Side-chain replacements in a nanobody against a PadR family regulator

The target was a bacterial PadR family transcriptional regulator: MRQKLPMRFRILHFFTEVEEASVYEVLKGLKKEYGSEKFFKKDLMIEDLLSMKENGLIDSKRLELVNDELNVYYSINEDGKNLLKKYLPKAWKS

The starting nanobody, numbered sequentially along its chain, was: QVQLVESGGGMVQPGGSLRLSCAASGFTFSNYFMSWVRRAPGKGPEWVSTILENGNSGSYADSVKGRFTISRDNAKNTLYLQMNSLKPEDTALYYCARWAQRSSRRTFDHWGQGTQVTVSS

Computed backbone of the complex, before any changes:
Amino acid sequence: MRQKLPMRFRILHFFTEVEEASVYEVLKGLKKEYGSEKFFKKDLMIEDLLSMKENGLIDSKRLELVNDELNVYYSINEDGKNLLKKYLPKAWKS
Amino acid sequence: QVQLVESGGGMVQPGGSLRLSCAASGFTFSNYFMSWVRRAPGKGPEWVSTILENGNSGSYADSVKGRFTISRDNAKNTLYLQMNSLKPEDTALYYCARWAQRSSRRTFDHWGQGTQVTVSS
Repeated sequence: MRQKLPMRFRILHFFTEVEEASVYEVLKGLKKEYGSEKFFKKDLMIEDLLSMKENGLIDSKRLELVNDELNVYYSINEDGKNLLKKYLPKAWKS
Repeated sequence: QVQLVESGGGMVQPGGSLRLSCAASGFTFSNYFMSWVRRAPGKGPEWVSTILENGNSGSYADSVKGRFTISRDNAKNTLYLQMNSLKPEDTALYYCARWAQRSSRRTFDHWGQGTQVTVSS
């Protein structure tokens, strides 16, 4: 029913559906929608999440270290929610 | 010039406590994950703990979990490590380390000179 969002917009929207997520939860949650796209890759997703944090749309909430790899969990903040309210198509607003 | 200066080490009996401090200067402290790393005599570096840039959460090596607490005061540009229930195995030179920016791997780009912690009866 809903038109497919640009992937970065859907990533930010995904954070409204969960309390917190790391790159792994985002990859798992969006695999059916974007899994065939060439840019749907862990390393690129990490950069997208870091960019969203640097732009003040999501915040670092929790840190864990898994096999010498840093895994950061983020949550959407009010600025991120406000961006979605401003630009999301009506079919996506709940 | 990035500088990290550790202090608060010393000699303590098993079961004792120490609080380490690390004064940071020459960079925007609140933009970086910060870590404690230790080096026991004759061994390579062992990661101890890392804390988020905002101080809200830290992660710990299994060997120190429940005994050590990492914290930071971004207004004072200072990193801390509270060490409780100390064991002889905790004897080491303790370094404050800055996590390399945008690295998902355990990578440190700056280190202090370290502060010695000696736990012996």

All structures and binding outcomes described here were computed, and none was measured.

The first variant combined S57->T and R102->T. In CDR2, S57 had touched target R62 and hydrogen-bonded to the L63 backbone. In CDR3, R102 had formed salt bridges with target E47 and E54 and rested on L50. Computed binding went down, so the starting design remained the template, the best design so far. No reliable pose emerged, although losing a positive charge beside two glutamates was a plausible cost.

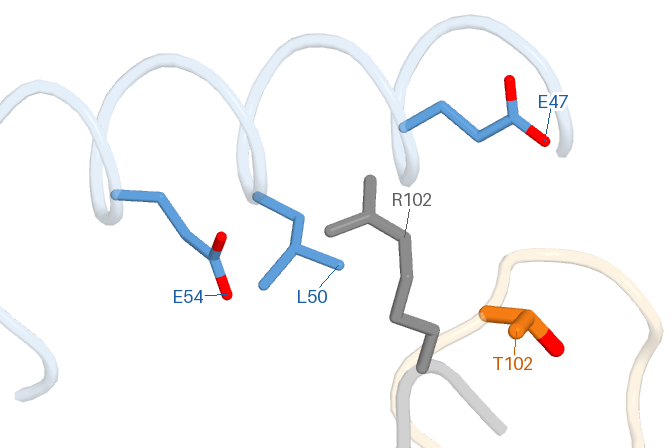
R102->T beside target E47, L50 and E54, with the old side chain gray, the new one orange and target residues blue. These views use one predicted model apiece and draw its polar contacts as dashes; some don't hold up in repeat predictions, and the text doesn't count them.

Next came F33->I and N54->G. F33, in CDR1, had lain against target L70 and V72, while N54 had hydrogen-bonded to the backbone of target S60. The variant ranked about level with the template and was not adopted. Its placement was too uncertain for contacts to explain why.

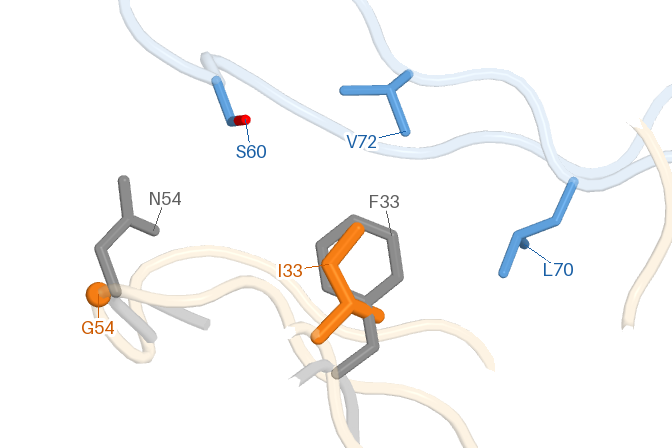
F33->I and N54->G with target S60, L70 and V72.

E53->D was paired with S104->K. E53 had made a salt bridge with target K53 and a hydrogen bond to S60, and S104 had shared a backbone hydrogen bond with target L70. Computed binding went up sharply, and this became the template. In a shifted pose, D53 kept both interactions and also packed against target K53, which binder N31 and F33 now reached too. K104 only grazed target D43, and binder S57 lost its contacts. The shorter acid may have drawn the binder toward K53, but neither replacement was tested alone.

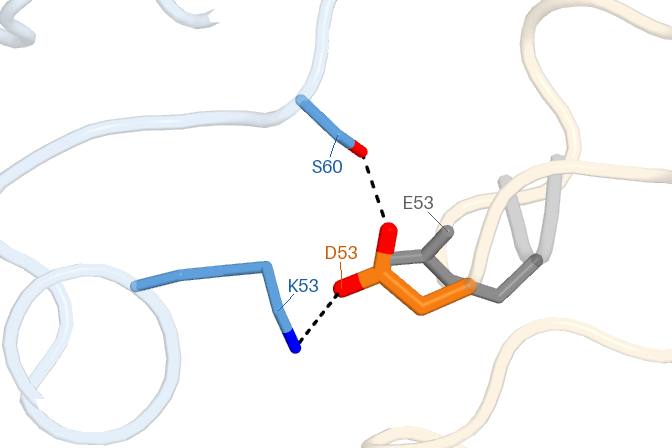
E53->D with target K53 and S60.

The following variant carried F33->I, K104->S and R106->K. F33 had contacted target K53, L70 and V72, K104 had brushed D43, and R106 had paired with target E69 near the like charge of K42. It ranked lower and was dropped. I33 retained only L70, S104 made glancing contacts, and K106 found no stable partner. Thinner packing and a lost salt bridge could both have contributed.

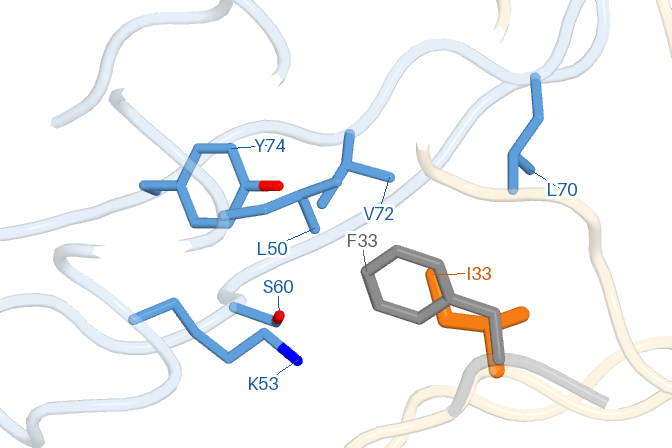
F33->I among target residues including K53, S60, L70 and V72.

On the same template, I51->L, K104->L and R106->K were made together. I51 and K104 had skimmed target L63 and D43, respectively, and R106 had paired with target E69. This variant came out ahead in the prediction, and all three replacements were carried forward. L104 settled against target Y24, K42, I46 and E69 and regained the backbone hydrogen bond to L70. K106 paired with target D68 and touched L70, while L51 stayed peripheral. Leucine probably suited the nonpolar surface offered by Y24, I46 and the carbon stems of their charged neighbors.

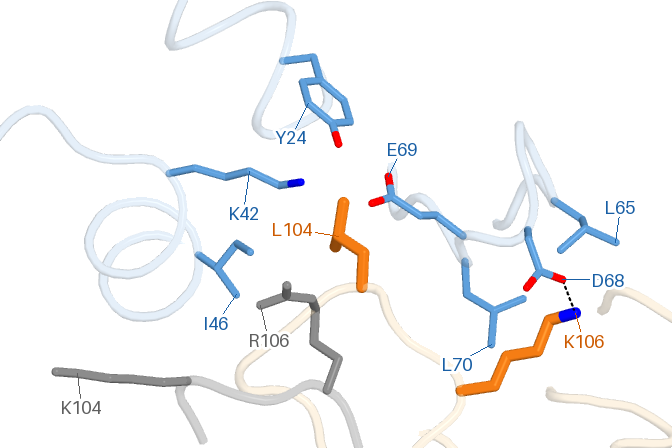
R106->K and K104->L near target Y24, K42, I46, D68 and L70, with the old binder laid onto the new pose.

Q101->E and K106->R followed. Q101 had rested on target L50, and K106 had engaged target D68 and L70. The pair was computed to be strongly unfavorable, and the template stayed. R106 preserved the D68 salt bridge, but E101 sat close to target E54, and binder F33 slipped off K53 and S60. Repulsion between the two glutamates seemed the likelier cause.

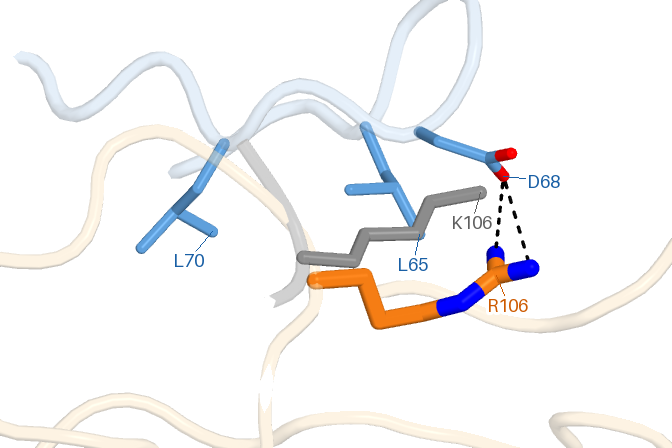
K106->R with target L65, D68 and L70.

Another variant joined F33->I with Q101->P. F33 had packed against target K53, S60 and V72, and Q101 against L50. It ranked far lower. P101 still reached L50, but I33 hardly met the target, and binder N54 and S57 each lost a hydrogen bond. Isoleucine may have lacked the ring's reach in this pose, and proline may have constrained CDR3.

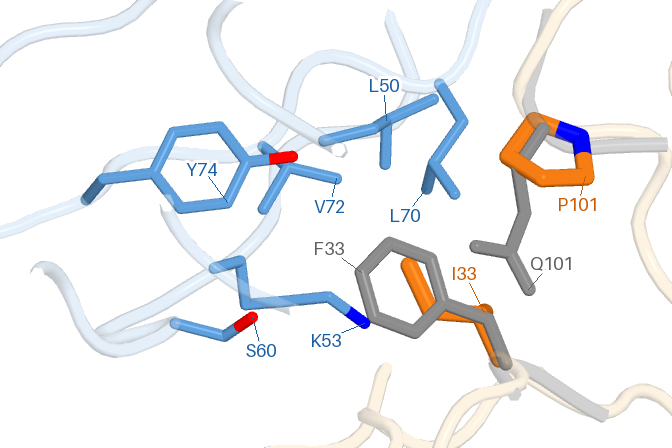
F33->I and Q101->P near target L50, K53, S60, L70 and V72.

G58->A was then combined with K106->R. G58 had made marginal contact with target L63, while K106 had touched L70 and formed a salt bridge with D68. Computed binding went up, and both replacements entered the template. A58 remained marginal, whereas R106 kept the salt bridge and L70 contact and added target L65. Arginine's broader end may have packed better, or alanine may have steadied the backbone. The result also strengthened the suspicion that Q101->E had caused the earlier drop.

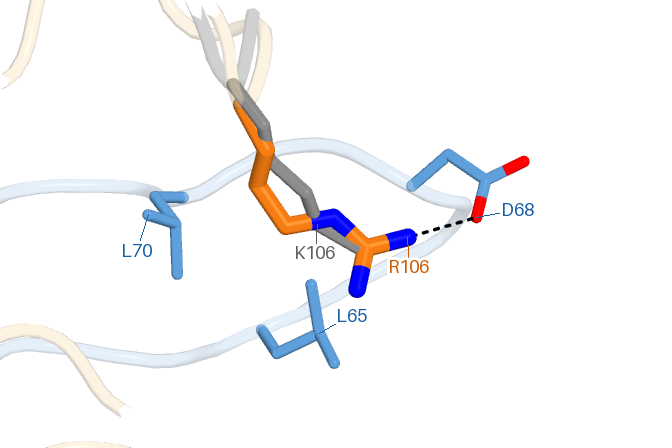
K106->R alongside target L65, D68 and L70.

The next replacements were S57->E, A58->I and R102->Y. S57 had contacted target R62 and the L63 backbone, A58 had grazed L63, and R102 had paired with target E47. The variant came out far behind in the prediction. It had no dependable pose, so loss of the E47 salt bridge was only one possible explanation.

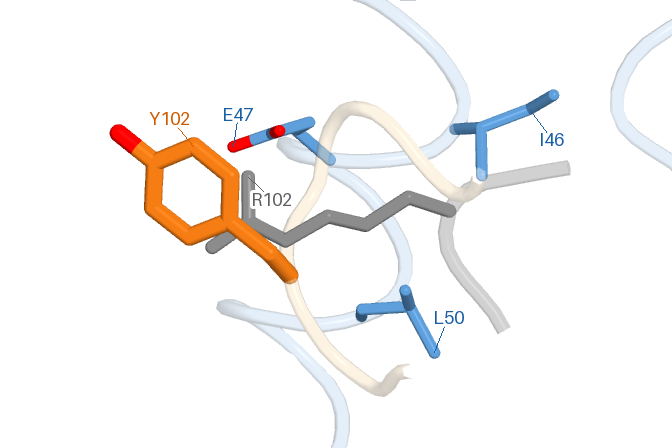
R102->Y near target I46, E47 and L50, with the variant laid onto the template's pose.

Within CDR3, W99->F, R102->G and L104->E were tried together. W99 had covered target L70 and V72, R102 had paired with E47, and L104 had occupied the patch around Y24 and I46. Computed binding went down steeply. F99 reached only L70, G102 made no salt bridge, and E104 kept just its backbone hydrogen bond. Each position gave up side-chain contacts, so the cost was probably shared.

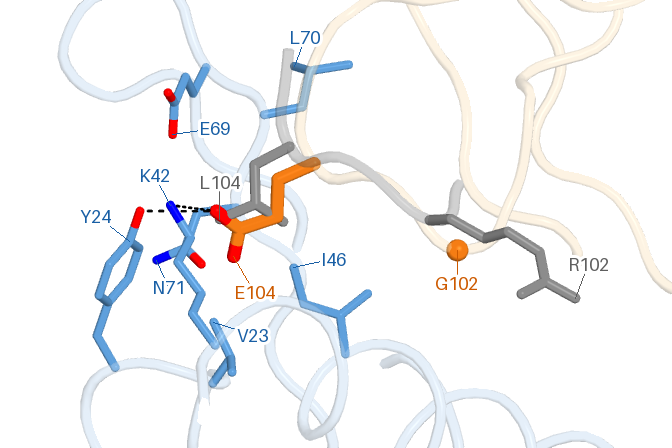
L104->E and R102->G with target residues including Y24, K42, I46 and L70.

N31->S came with R106->P. The N31 backbone had hydrogen-bonded to target K53, and R106 had contacted target L65, D68 and L70. This variant ranked lower. S31 kept the bond, as a backbone interaction allows, but P106 touched only L70. The missing D68 salt bridge and L65 packing offered the simplest explanation.

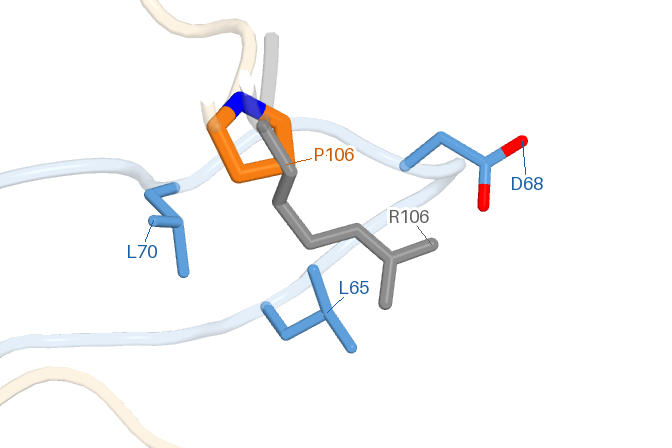
R106->P with target L65, D68 and L70.

In CDR2, T50->I was paired with N54->L. T50 had sat against target L63 and L70, and N54 had hydrogen-bonded to both the backbone and side chain of target S60. The combination was computed to be highly unfavorable. I50 still met both leucines, but L54 only brushed target D59 and S60, and binder W47 and W99 lost some packing. Leucine's side chain cannot form hydrogen bonds, which may have mattered here, as may the added bulk at position 50.

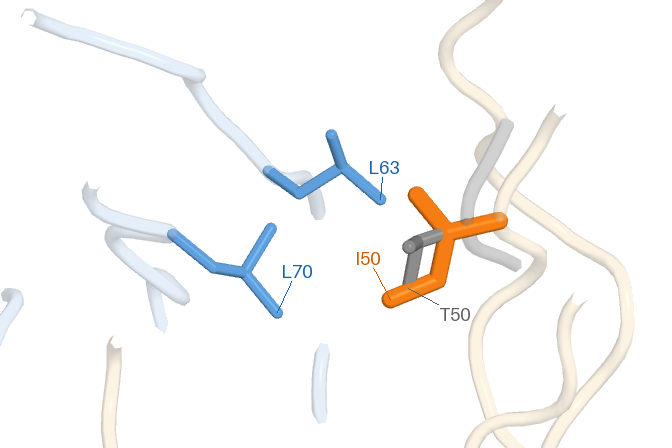
T50->I with target L63 and L70.

Q101->K and R105->S changed a residue lying on target L50 and one at the edge of target D68. Computed binding went far down. K101 scarcely reached L50, S105 remained peripheral, and binder F33 and W47 lost contacts. The direct changes hardly explained so large an effect, suggesting a disturbance in how the binder sat.

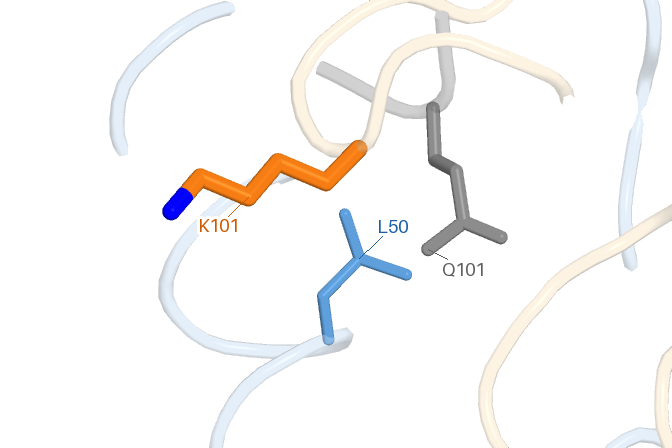
Q101->K beside target L50.

L52->F and N54->Q enlarged neighboring side chains. L52 had lain along target S60, K61, R62 and L63, with N54 bonded to S60. The variant ranked far below the template. It could not be placed reliably, but crowding against this target strand was a reasonable guess.

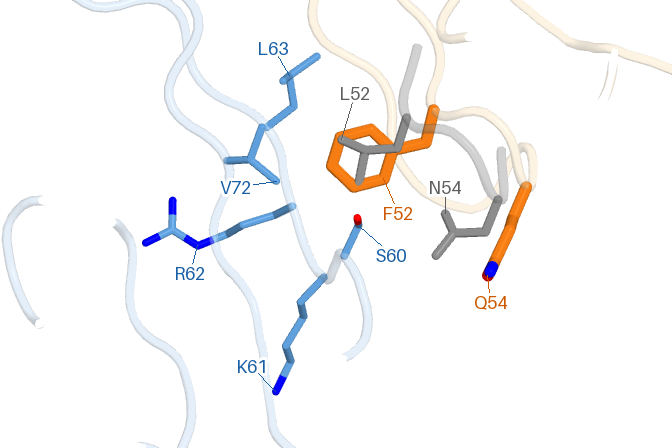
L52->F and N54->Q with target S60 to L63 and V72.

Another variant combined T50->A, W99->E and L104->F. T50 had touched target L63 and L70, W99 had touched L70 and V72, and L104 had filled the patch at Y24. It came out well behind in the prediction. A50 and E99 retained only L70, while F104 kept target K42 and I46 but lost Y24, E69 and the backbone hydrogen bond. A charge on nonpolar surface was probably costly, and the ring may have fitted less well than leucine.

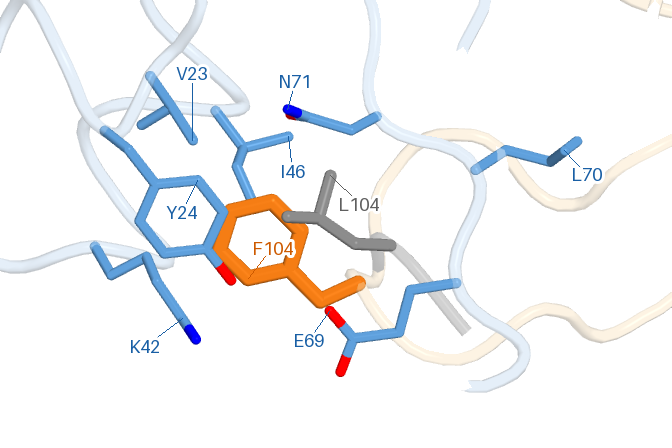
L104->F among target residues including Y24, K42, I46, E69 and L70.

N31->K, F33->I and R106->K were made together. N31 had bonded through its backbone to target K53, F33 had met K53, S60 and V72, and R106 had met L65, D68 and L70. Computed binding went down by a wide margin. The backbone bond and D68 salt bridge survived, but I33 only skimmed V72 and K106 left both leucines. Lost packing was the likely cause.

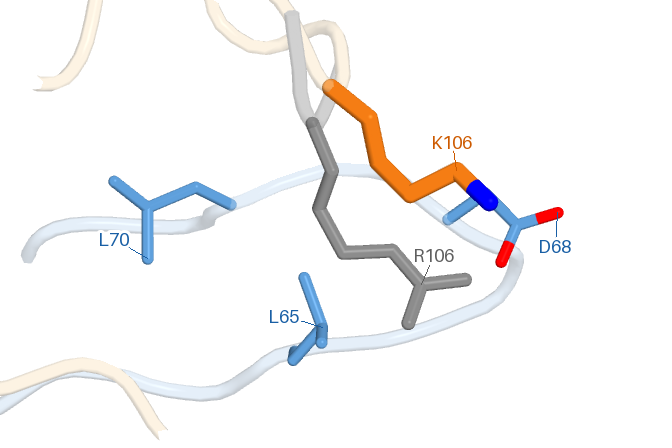
R106->K with target L65, D68 and L70.

L52->F was also tried with R102->G and R106->K. L52 had lined the target strand from S60 to L63, while the arginines had paired with target E47 and D68. The set was computed to be very unfavorable. No trustworthy pose was available to separate possible crowding at position 52 from the loss of either arginine.

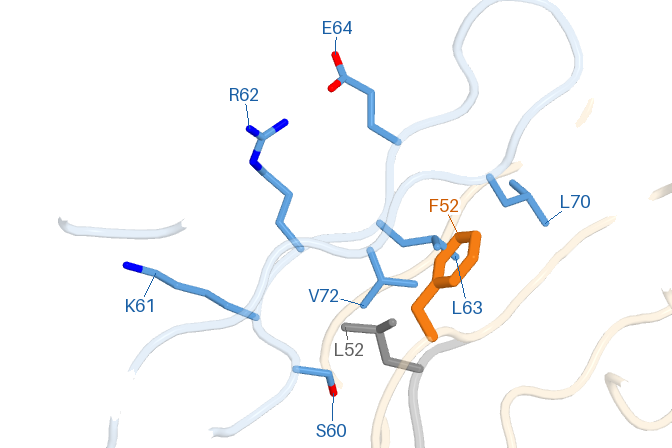
L52->F near target S60 to E64, L70 and V72, with the variant laid onto the template's pose.

N31->H, A58->W and S59->F each introduced a ring. The N31 backbone had bonded to target K53, A58 had grazed target L63, and S59 had packed against it. The variant ranked far lower. Its pose was unresolved, though two large rings may have been too much beside L63.

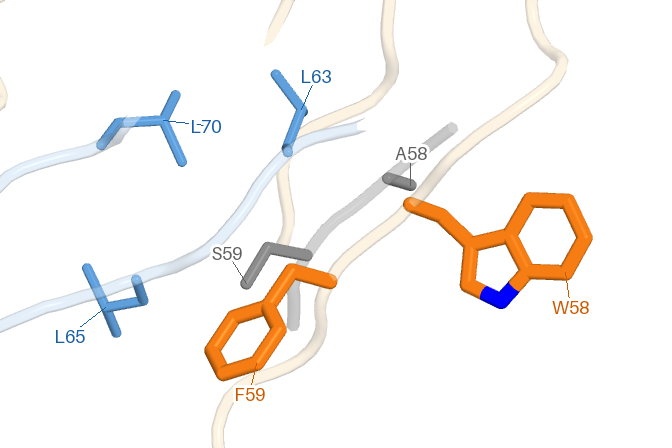
S59->F and A58->W with target L63, L65 and L70.

The best design overall was the template formed by G58->A and K106->R. It ranked far higher than the start and differed from it by I51->L, E53->D, G58->A and S104->L: QVQLVESGGGMVQPGGSLRLSCAASGFTFSNYFMSWVRRAPGKGPEWVSTLLDNGNSASYADSVKGRFTISRDNAKNTLYLQMNSLKPEDTALYYCARWAQRSLRRTFDHWGQGTQVTVSS

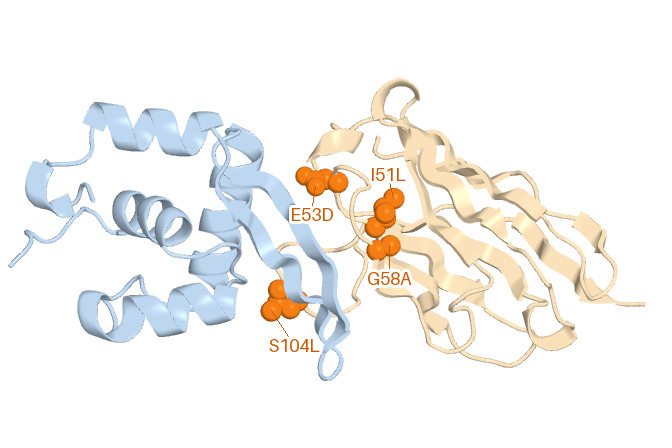
The whole final complex, with the target pale blue, the binder pale orange and side chains that differ from the start as orange spheres.

Against this target, the predictions favored a nonpolar center bordered by matched polar groups. Binder F33, W47, T50, L52 and W99 covered the target strands around L63, L65, L70 and V72, and leucine at binder position 104 fitted beside target Y24 and I46 while keeping a backbone bond to L70. At the border, the favored design placed a short acid, D53, against target K53, small polar N54 and S57 along the S60 to L63 strand, neutral Q101 on L50, and R102 and R106 opposite E47 and D68.

The predictions generally disfavored variants that removed those arginines, shrank the rings at binder positions 33 and 99, added much bulk at 52, 54, 58 or 59, put an acid at 99 or 104, or put either charge or proline at 101. Because every variant carried several replacements, these preferences remained inferences from combinations.